Interviewer: The target is a DUF488 domain-containing protein from Nitrospirota, with this sequence: MRLITRSFDNIPPEDQGYTVYAISTTKPQRYRDVTILWLFVPTYDAQIEYNKTKDSNKLNERMITILKHRASAIEDWVKSNSNAKICLVCWENLASCHRKLVADAIREAGEKAGVSVIVDIG

The starting minibinder is: QARFYREFAALFLRLLRRYYPDDPKTQRDLYEQGRRFFGNRNPSRQQILGFFMWVFDDEFVEELRQQ

Backbone model:
Amino acid sequence: MRLITRSFDNIPPEDQGYTVYAISTTKPQRYRDVTILWLFVPTYDAQIEYNKTKDSNKLNERMITILKHRASAIEDWVKSNSNAKICLVCWENLASCHRKLVADAIREAGEKAGVSVIVDIG
Amino acid sequence: QARFYREFAALFLRLLRRYYPDDPKTQRDLYEQGRRFFGNRNPSRQQILGFFMWVFDDEFVEELRQQ
Repeated sequence: MRLITRSFDNIPPEDQGYTVYAISTTKPQRYRDVTILWLFVPTYDAQIEYNKTKDSNKLNERMITILKHRASAIEDWVKSNSNAKICLVCWENLASCHRKLVADAIREAGEKAGVSVIVDIG
Repeated sequence: QARFYREFAALFLRLLRRYYPDDPKTQRDLYEQGRRFFGNRNPSRQQILGFFMWVFDDEFVEELRQQ
């Protein structure tokens, strides 16, 4: 598996062969057709709390817990995508930690599943 | 295919009423998200599970996952 993370402004050209997923519930209009990968989106209540408080540290703490709860589902997803090239994309103003936390969870799941995961965090 | 998606949409609506009983604004907002998710799409089992995990308590979704 080859995994990259990017902002919406840095999505790789189509000829590089990445399947692109959004990990945010909102998307720029020009990318409205990008599929949301719900497995890696912060929970509805975590997103609402962040929208009210703008506390990115609290969102990251919530996201660590969220990804731990989803660990088994992430491992299954990694097994199903073991030979895929995947780009995860979100807003650049979301903390870069969100993309990093997701990438780290995928790498850990790959180690548990015996799946090679090559990661490039952007 | 339509029958399969109706079953999950009906479950989603029941769970919304159960877990957000005193919050009609949240119920309305999440109902619209569910309608778009279950609409003309053929979501995978992993997408369905992820969407339910996005909306609901992880403990309840864990029970659903055990099936």

Designer: Every structure and binding outcome here is computed, not measured.

Interviewer: Binder Q46 hydrogen-bonds to target S80 and the backbone of D76, and rests against W77. Which direction does predicted binding move with Q46→E?

Designer: Downward. E46 holds no lasting contact, and small gains elsewhere don't compensate. Its negative charge may be unwelcome near target D76.

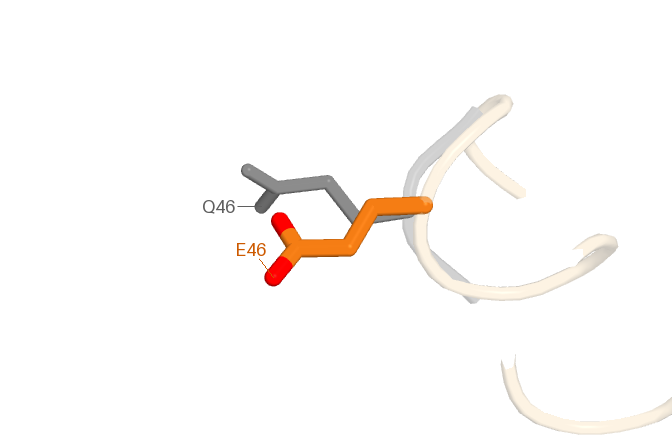
Q46→E, with the old binder overlaid on the new pose; close-ups show old side chains in gray, new ones in orange and any nearby target residues in blue. In every panel, a dashed line is a polar contact in that particular model; the text follows the consensus of the predictions, so the two can differ.

Interviewer: Binder Y20 and V55 graze target Y44, F51 leans on W38, and D58 hydrogen-bonds to H69. What happens with Y20→D, F51→R, V55→I and D58→N?

Designer: Predicted binding deteriorates sharply, with no reliable pose. Putting a charge in place of F51's ring could be costly, but the four effects can't be separated.

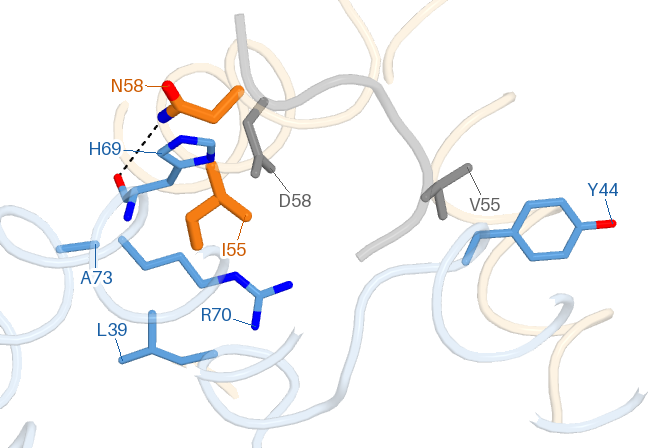
D58→N and V55→I, with target L39, Y44, H69, R70 and A73.

Interviewer: Binder G50 just brushes target W38 and L39. Does G50→S impair binding?

Designer: Yes, severely, in the prediction; the binder finds no convincing placement. Glycine has no side chain, so it probably lets helix 3 approach too closely for even serine to fit.

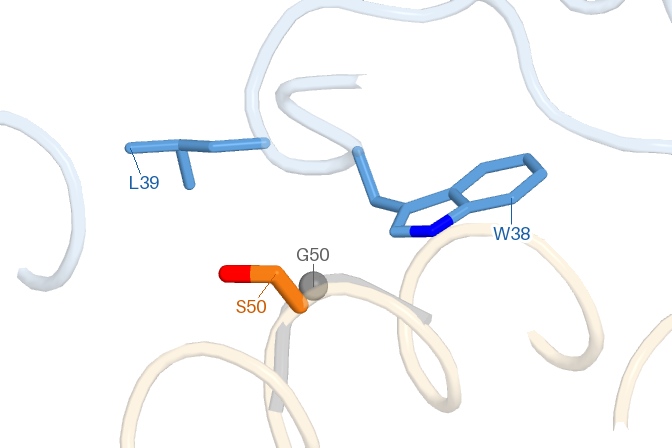
G50→S beside target W38 and L39.

Interviewer: Binder L30 sits against target Y44, and F37 and F51 against W38. Which way does predicted binding go with L30→F, F37→H and F51→L?

Designer: Far downward, and the pose becomes uncertain. Reshaping three hydrophobic contacts may spoil the fit around both target rings, though no single swap can be blamed.

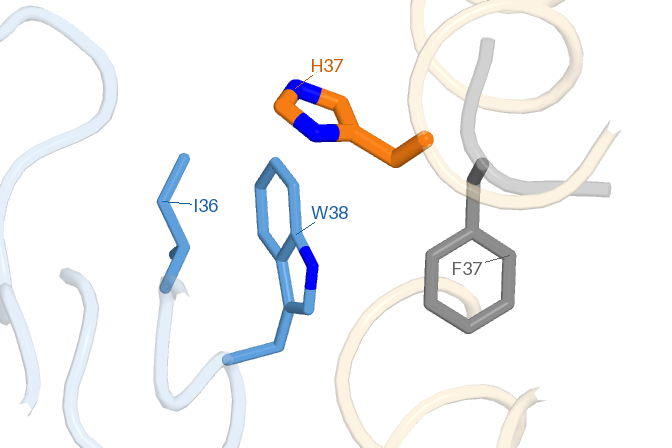
F37→H overlaid on the template's pose, with target I36 and W38.

Interviewer: Binder T26, in helix 2, also touches target Y44. What happens with T26→A?

Designer: Binding probably improves in the model, and this mutant becomes the template. A26 still meets Y44. A methyl group may be all that contact needs, and alanine suits a helix better than threonine does.

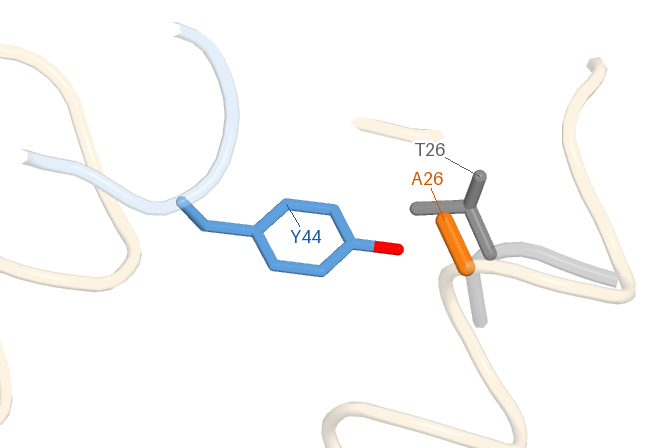
T26→A beside target Y44.

Interviewer: Besides that A26 contact, binder D29, Q33 and L49 lightly touch target Y44, W38 and A73, respectively. Do A26→Q, D29→L, Q33→S and L49→M impair binding?

Designer: Yes, predicted binding falls steeply, leaving no trustworthy pose. Glutamine might crowd Y44, but the other swaps could matter as much.

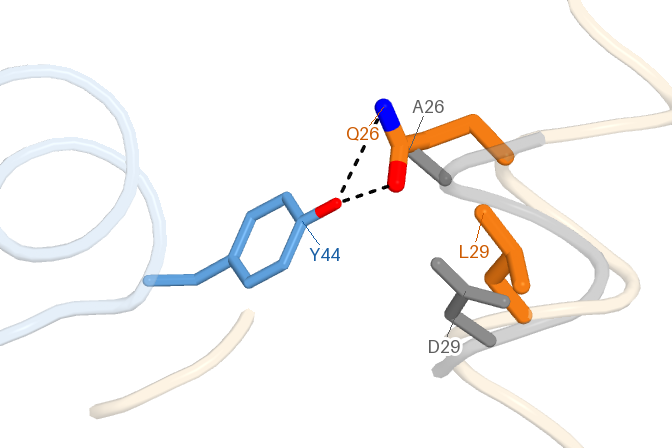
A26→Q and D29→L beside target Y44.

Interviewer: Binder F37 lies against target W38. Where does predicted binding move with F37→Y?

Designer: Downward. Y37 keeps W38 and also reaches target I36, so the contacts don't explain the decline. Perhaps the hydroxyl is awkward to bury there.

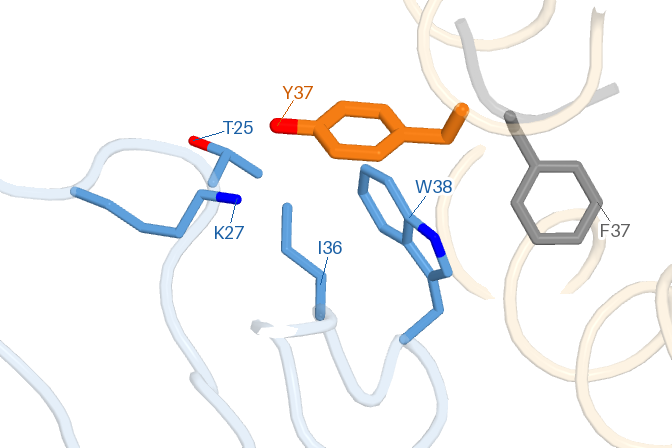
F37→Y with target T25, K27, I36 and W38.

Interviewer: Binder M53 touches target R70 and A73, and D58 hydrogen-bonds to H69. W54 nestles among T25, W38, V41, T43 and Y44, bonding to the backbones of P42 and Y44. What happens with M53→A, W54→Y and D58→P?

Designer: Predicted binding improves, giving a new template. Y54 keeps the same five neighbours and the backbone bond to Y44, but loses the P42 bond. A53 touches R70 and bonds to it through its backbone, while P58 rests on H69. Elsewhere, binder D29 hydrogen-bonds to target Y44, and binder R65 forms a salt bridge with target D76. Smaller side chains may let the binder settle better, but the credit is shared.

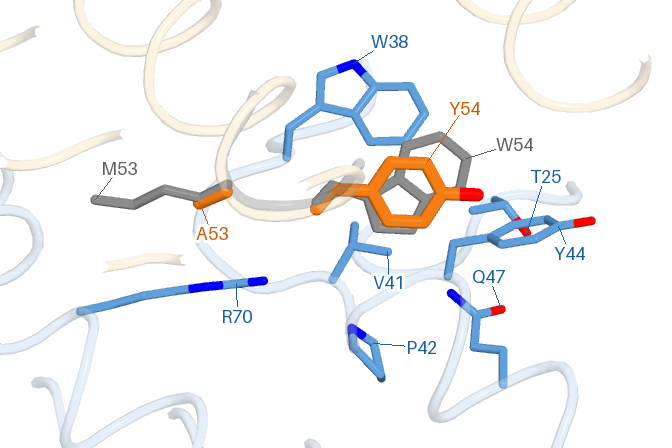
W54→Y and M53→A, with target T25, W38, V41, P42, Y44, Q47 and R70.

Interviewer: Binder F37, F51 and Y54 all contact target W38, and Y54 fills the pocket beside it. Do F37→Y, F51→I and Y54→V impair binding?

Designer: Yes, heavily by prediction, with no dependable pose. F37→Y is already unfavorable alone, and removing two aromatic rings probably leaves gaps.

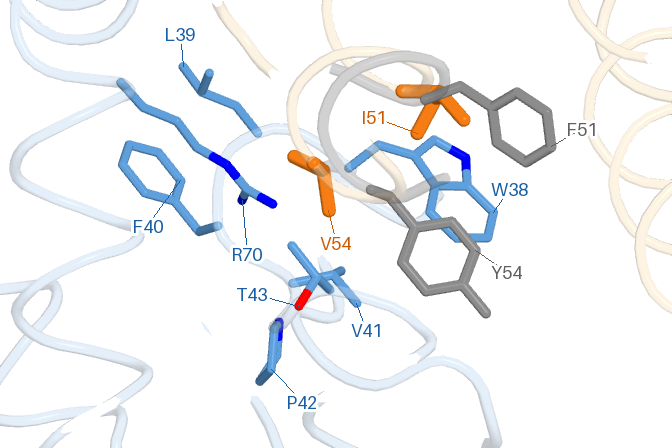
Y54→V and F51→I overlaid on the template's pose, with target W38, L39, F40, V41, P42, T43 and R70.

Interviewer: Binder Q47 hydrogen-bonds to the backbone of target I36 and W38. Which direction does predicted binding take with Q47→E?

Designer: Steeply downward, and the pose is no longer credible. Glutamine can both donate and accept hydrogen bonds, whereas charged glutamate only accepts, which likely mismatches this stretch of backbone.

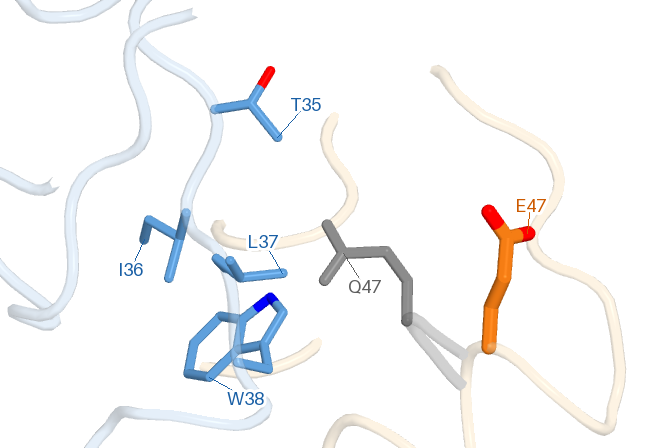
Q47→E overlaid on the template's pose, with target T35, I36, L37 and W38.

Interviewer: Binder K25 has no lasting target contact, F37 and F51 flank target W38, and Q46 meets W77 and S80. What happens with K25→R, F37→I, Q46→E and F51→E?

Designer: Predicted binding deteriorates greatly, without a reliable placement. Q46→E hurts by itself, and stripping two rings from W38 plausibly adds to the damage.

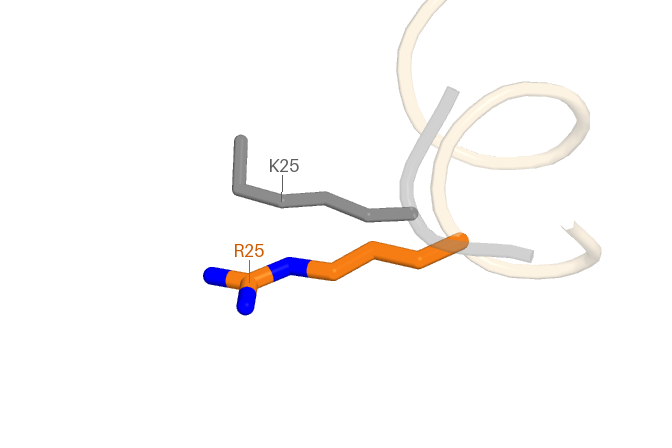
K25→R overlaid on the template's pose, with no target residue near enough to draw.

Interviewer: Binder Y54 sits among target T25, W38, V41, T43 and Y44. Does Y54→F impair binding?

Designer: Yes, predicted binding drops a long way, and no convincing pose emerges. Tryptophan and tyrosine both carry a polar group, which this pocket may prefer. Yet the model shows no hydrogen bond from Y54's hydroxyl, so that explanation is tentative.

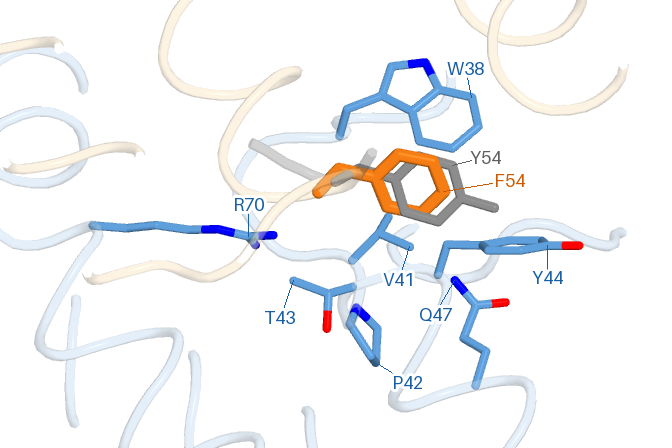
Y54→F with target W38, V41, P42, T43, Y44, Q47 and R70.

Interviewer: Binder Y19, in helix 1, makes no steady contact with the target. Which way does predicted binding move with Y19→E?

Designer: Upward, so this becomes the template. E19 makes no steady contact either, and binder Q47 loses its bonds to target I36 and W38. The contacts don't account for the gain.

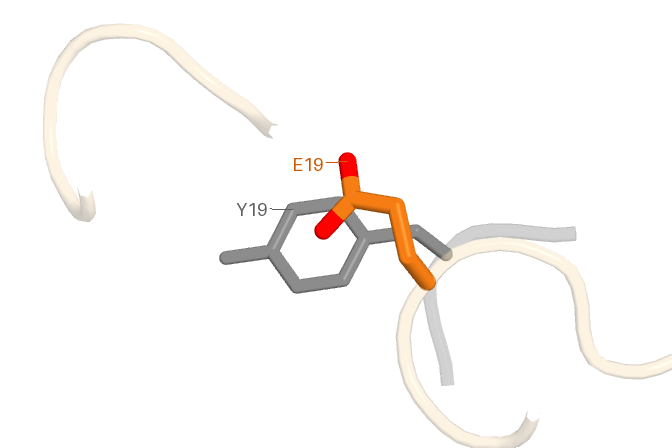
Y19→E, with no target residue near enough to draw.

Interviewer: Binder Y31, in helix 2, also lacks a lasting target contact. What happens with Y31→E?

Designer: Predicted binding stays about level, and the template is unchanged. E31 also stays clear of the target, which probably explains the tolerance.

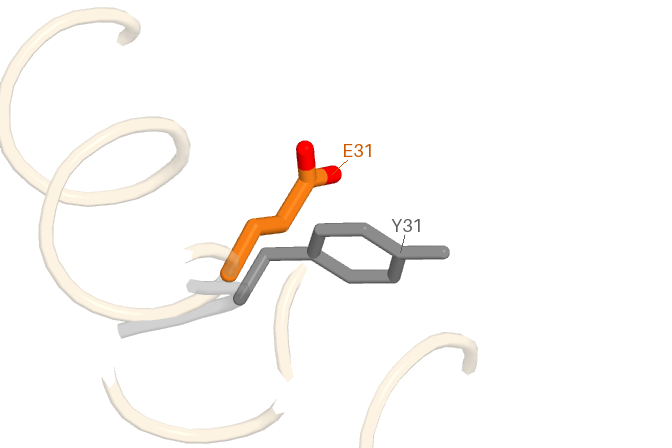
Y31→E, with no target residue close enough to show.

Interviewer: Binder Y20, in a loop, now rests on target Y44, while A2, F60 and L64 have no steady target contacts. Do A2→R, Y20→R, F60→T and L64→A impair binding?

Designer: No, they improve predicted binding, and all four enter the template. R20 forms a salt bridge with target D45, while the other three remain out of contact. Binder Q47 regains its two backbone bonds and touches target L37, but binder R65 lets go of target S72, A73 and D76. The new charge pair is a plausible contributor, though no mutant isolates it.

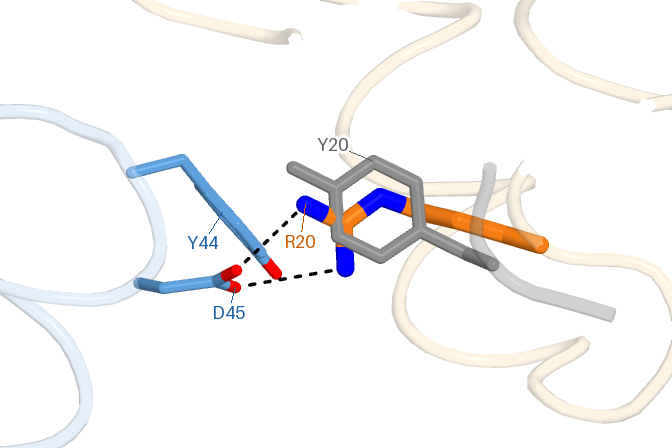
Y20→R with target Y44 and D45.

Interviewer: Binder F4, in helix 1, has no lasting target contact. Where does predicted binding go with F4→L?

Designer: Nowhere much; it stays roughly flat, so the template keeps F4. L4 doesn't engage the target either. Binder Q47's contacts disappear again, so they seem not to track the outcome closely.

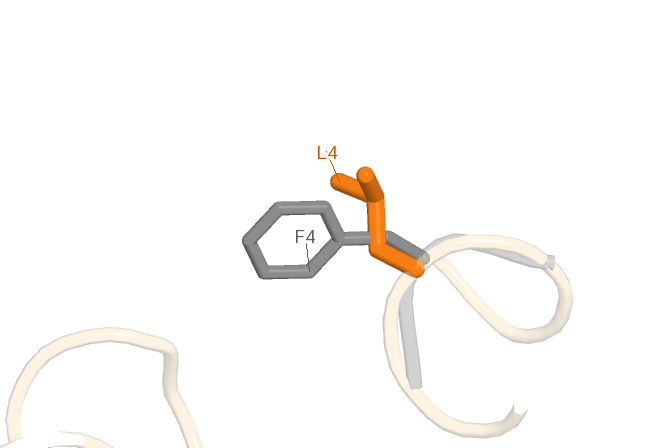
F4→L, with no target residue near enough to draw.

Interviewer: Which design is best overall?

Designer: The template carrying A2→R, Y19→E, Y20→R, T26→A, M53→A, W54→Y, D58→P, F60→T and L64→A. Its modelled interface is confident, and its predicted binding is far better than the starting binder's. Its sequence is: QRRFYREFAALFLRLLRRERPDDPKAQRDLYEQGRRFFGNRNPSRQQILGFFAYVFDPETVEEARQQ

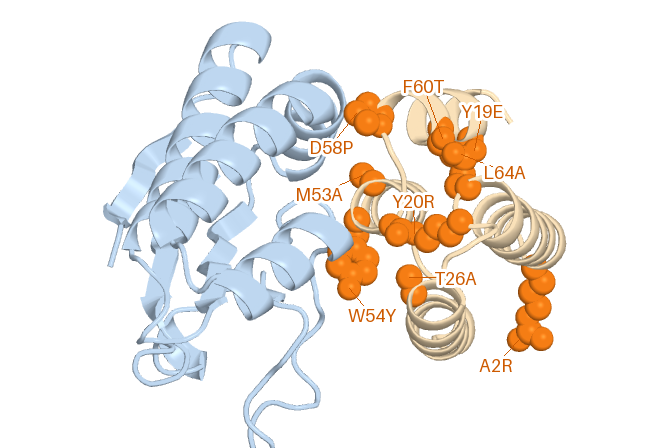
The whole final complex, with the target in pale blue, the binder in pale orange and side chains that differ from the start as orange spheres.

Interviewer: What does this target want from a binder?

Designer: The predictions favor close packing around target W38 and Y44. Binder F37 and F51 cover W38, while a small A26, L30 and a hydrogen-bonding D29 meet Y44. Between those target rings, binder position 54 suits an aromatic with a polar group, tyrosine or tryptophan.

They also favor glycine at binder position 50 and neutral glutamines at 46 and 47, facing the target's D76–S80 helix and I36–W38 backbone. Binder R20 opposite target D45, A53 against R70 and P58 against H69 all belong to the best design, but each arrives alongside other swaps.

The predictions argue against glutamate at binder 46 or 47, serine at 50, tyrosine at 37 and phenylalanine at 54. Every mutant replacing F51 also fares far worse, though none changes it alone.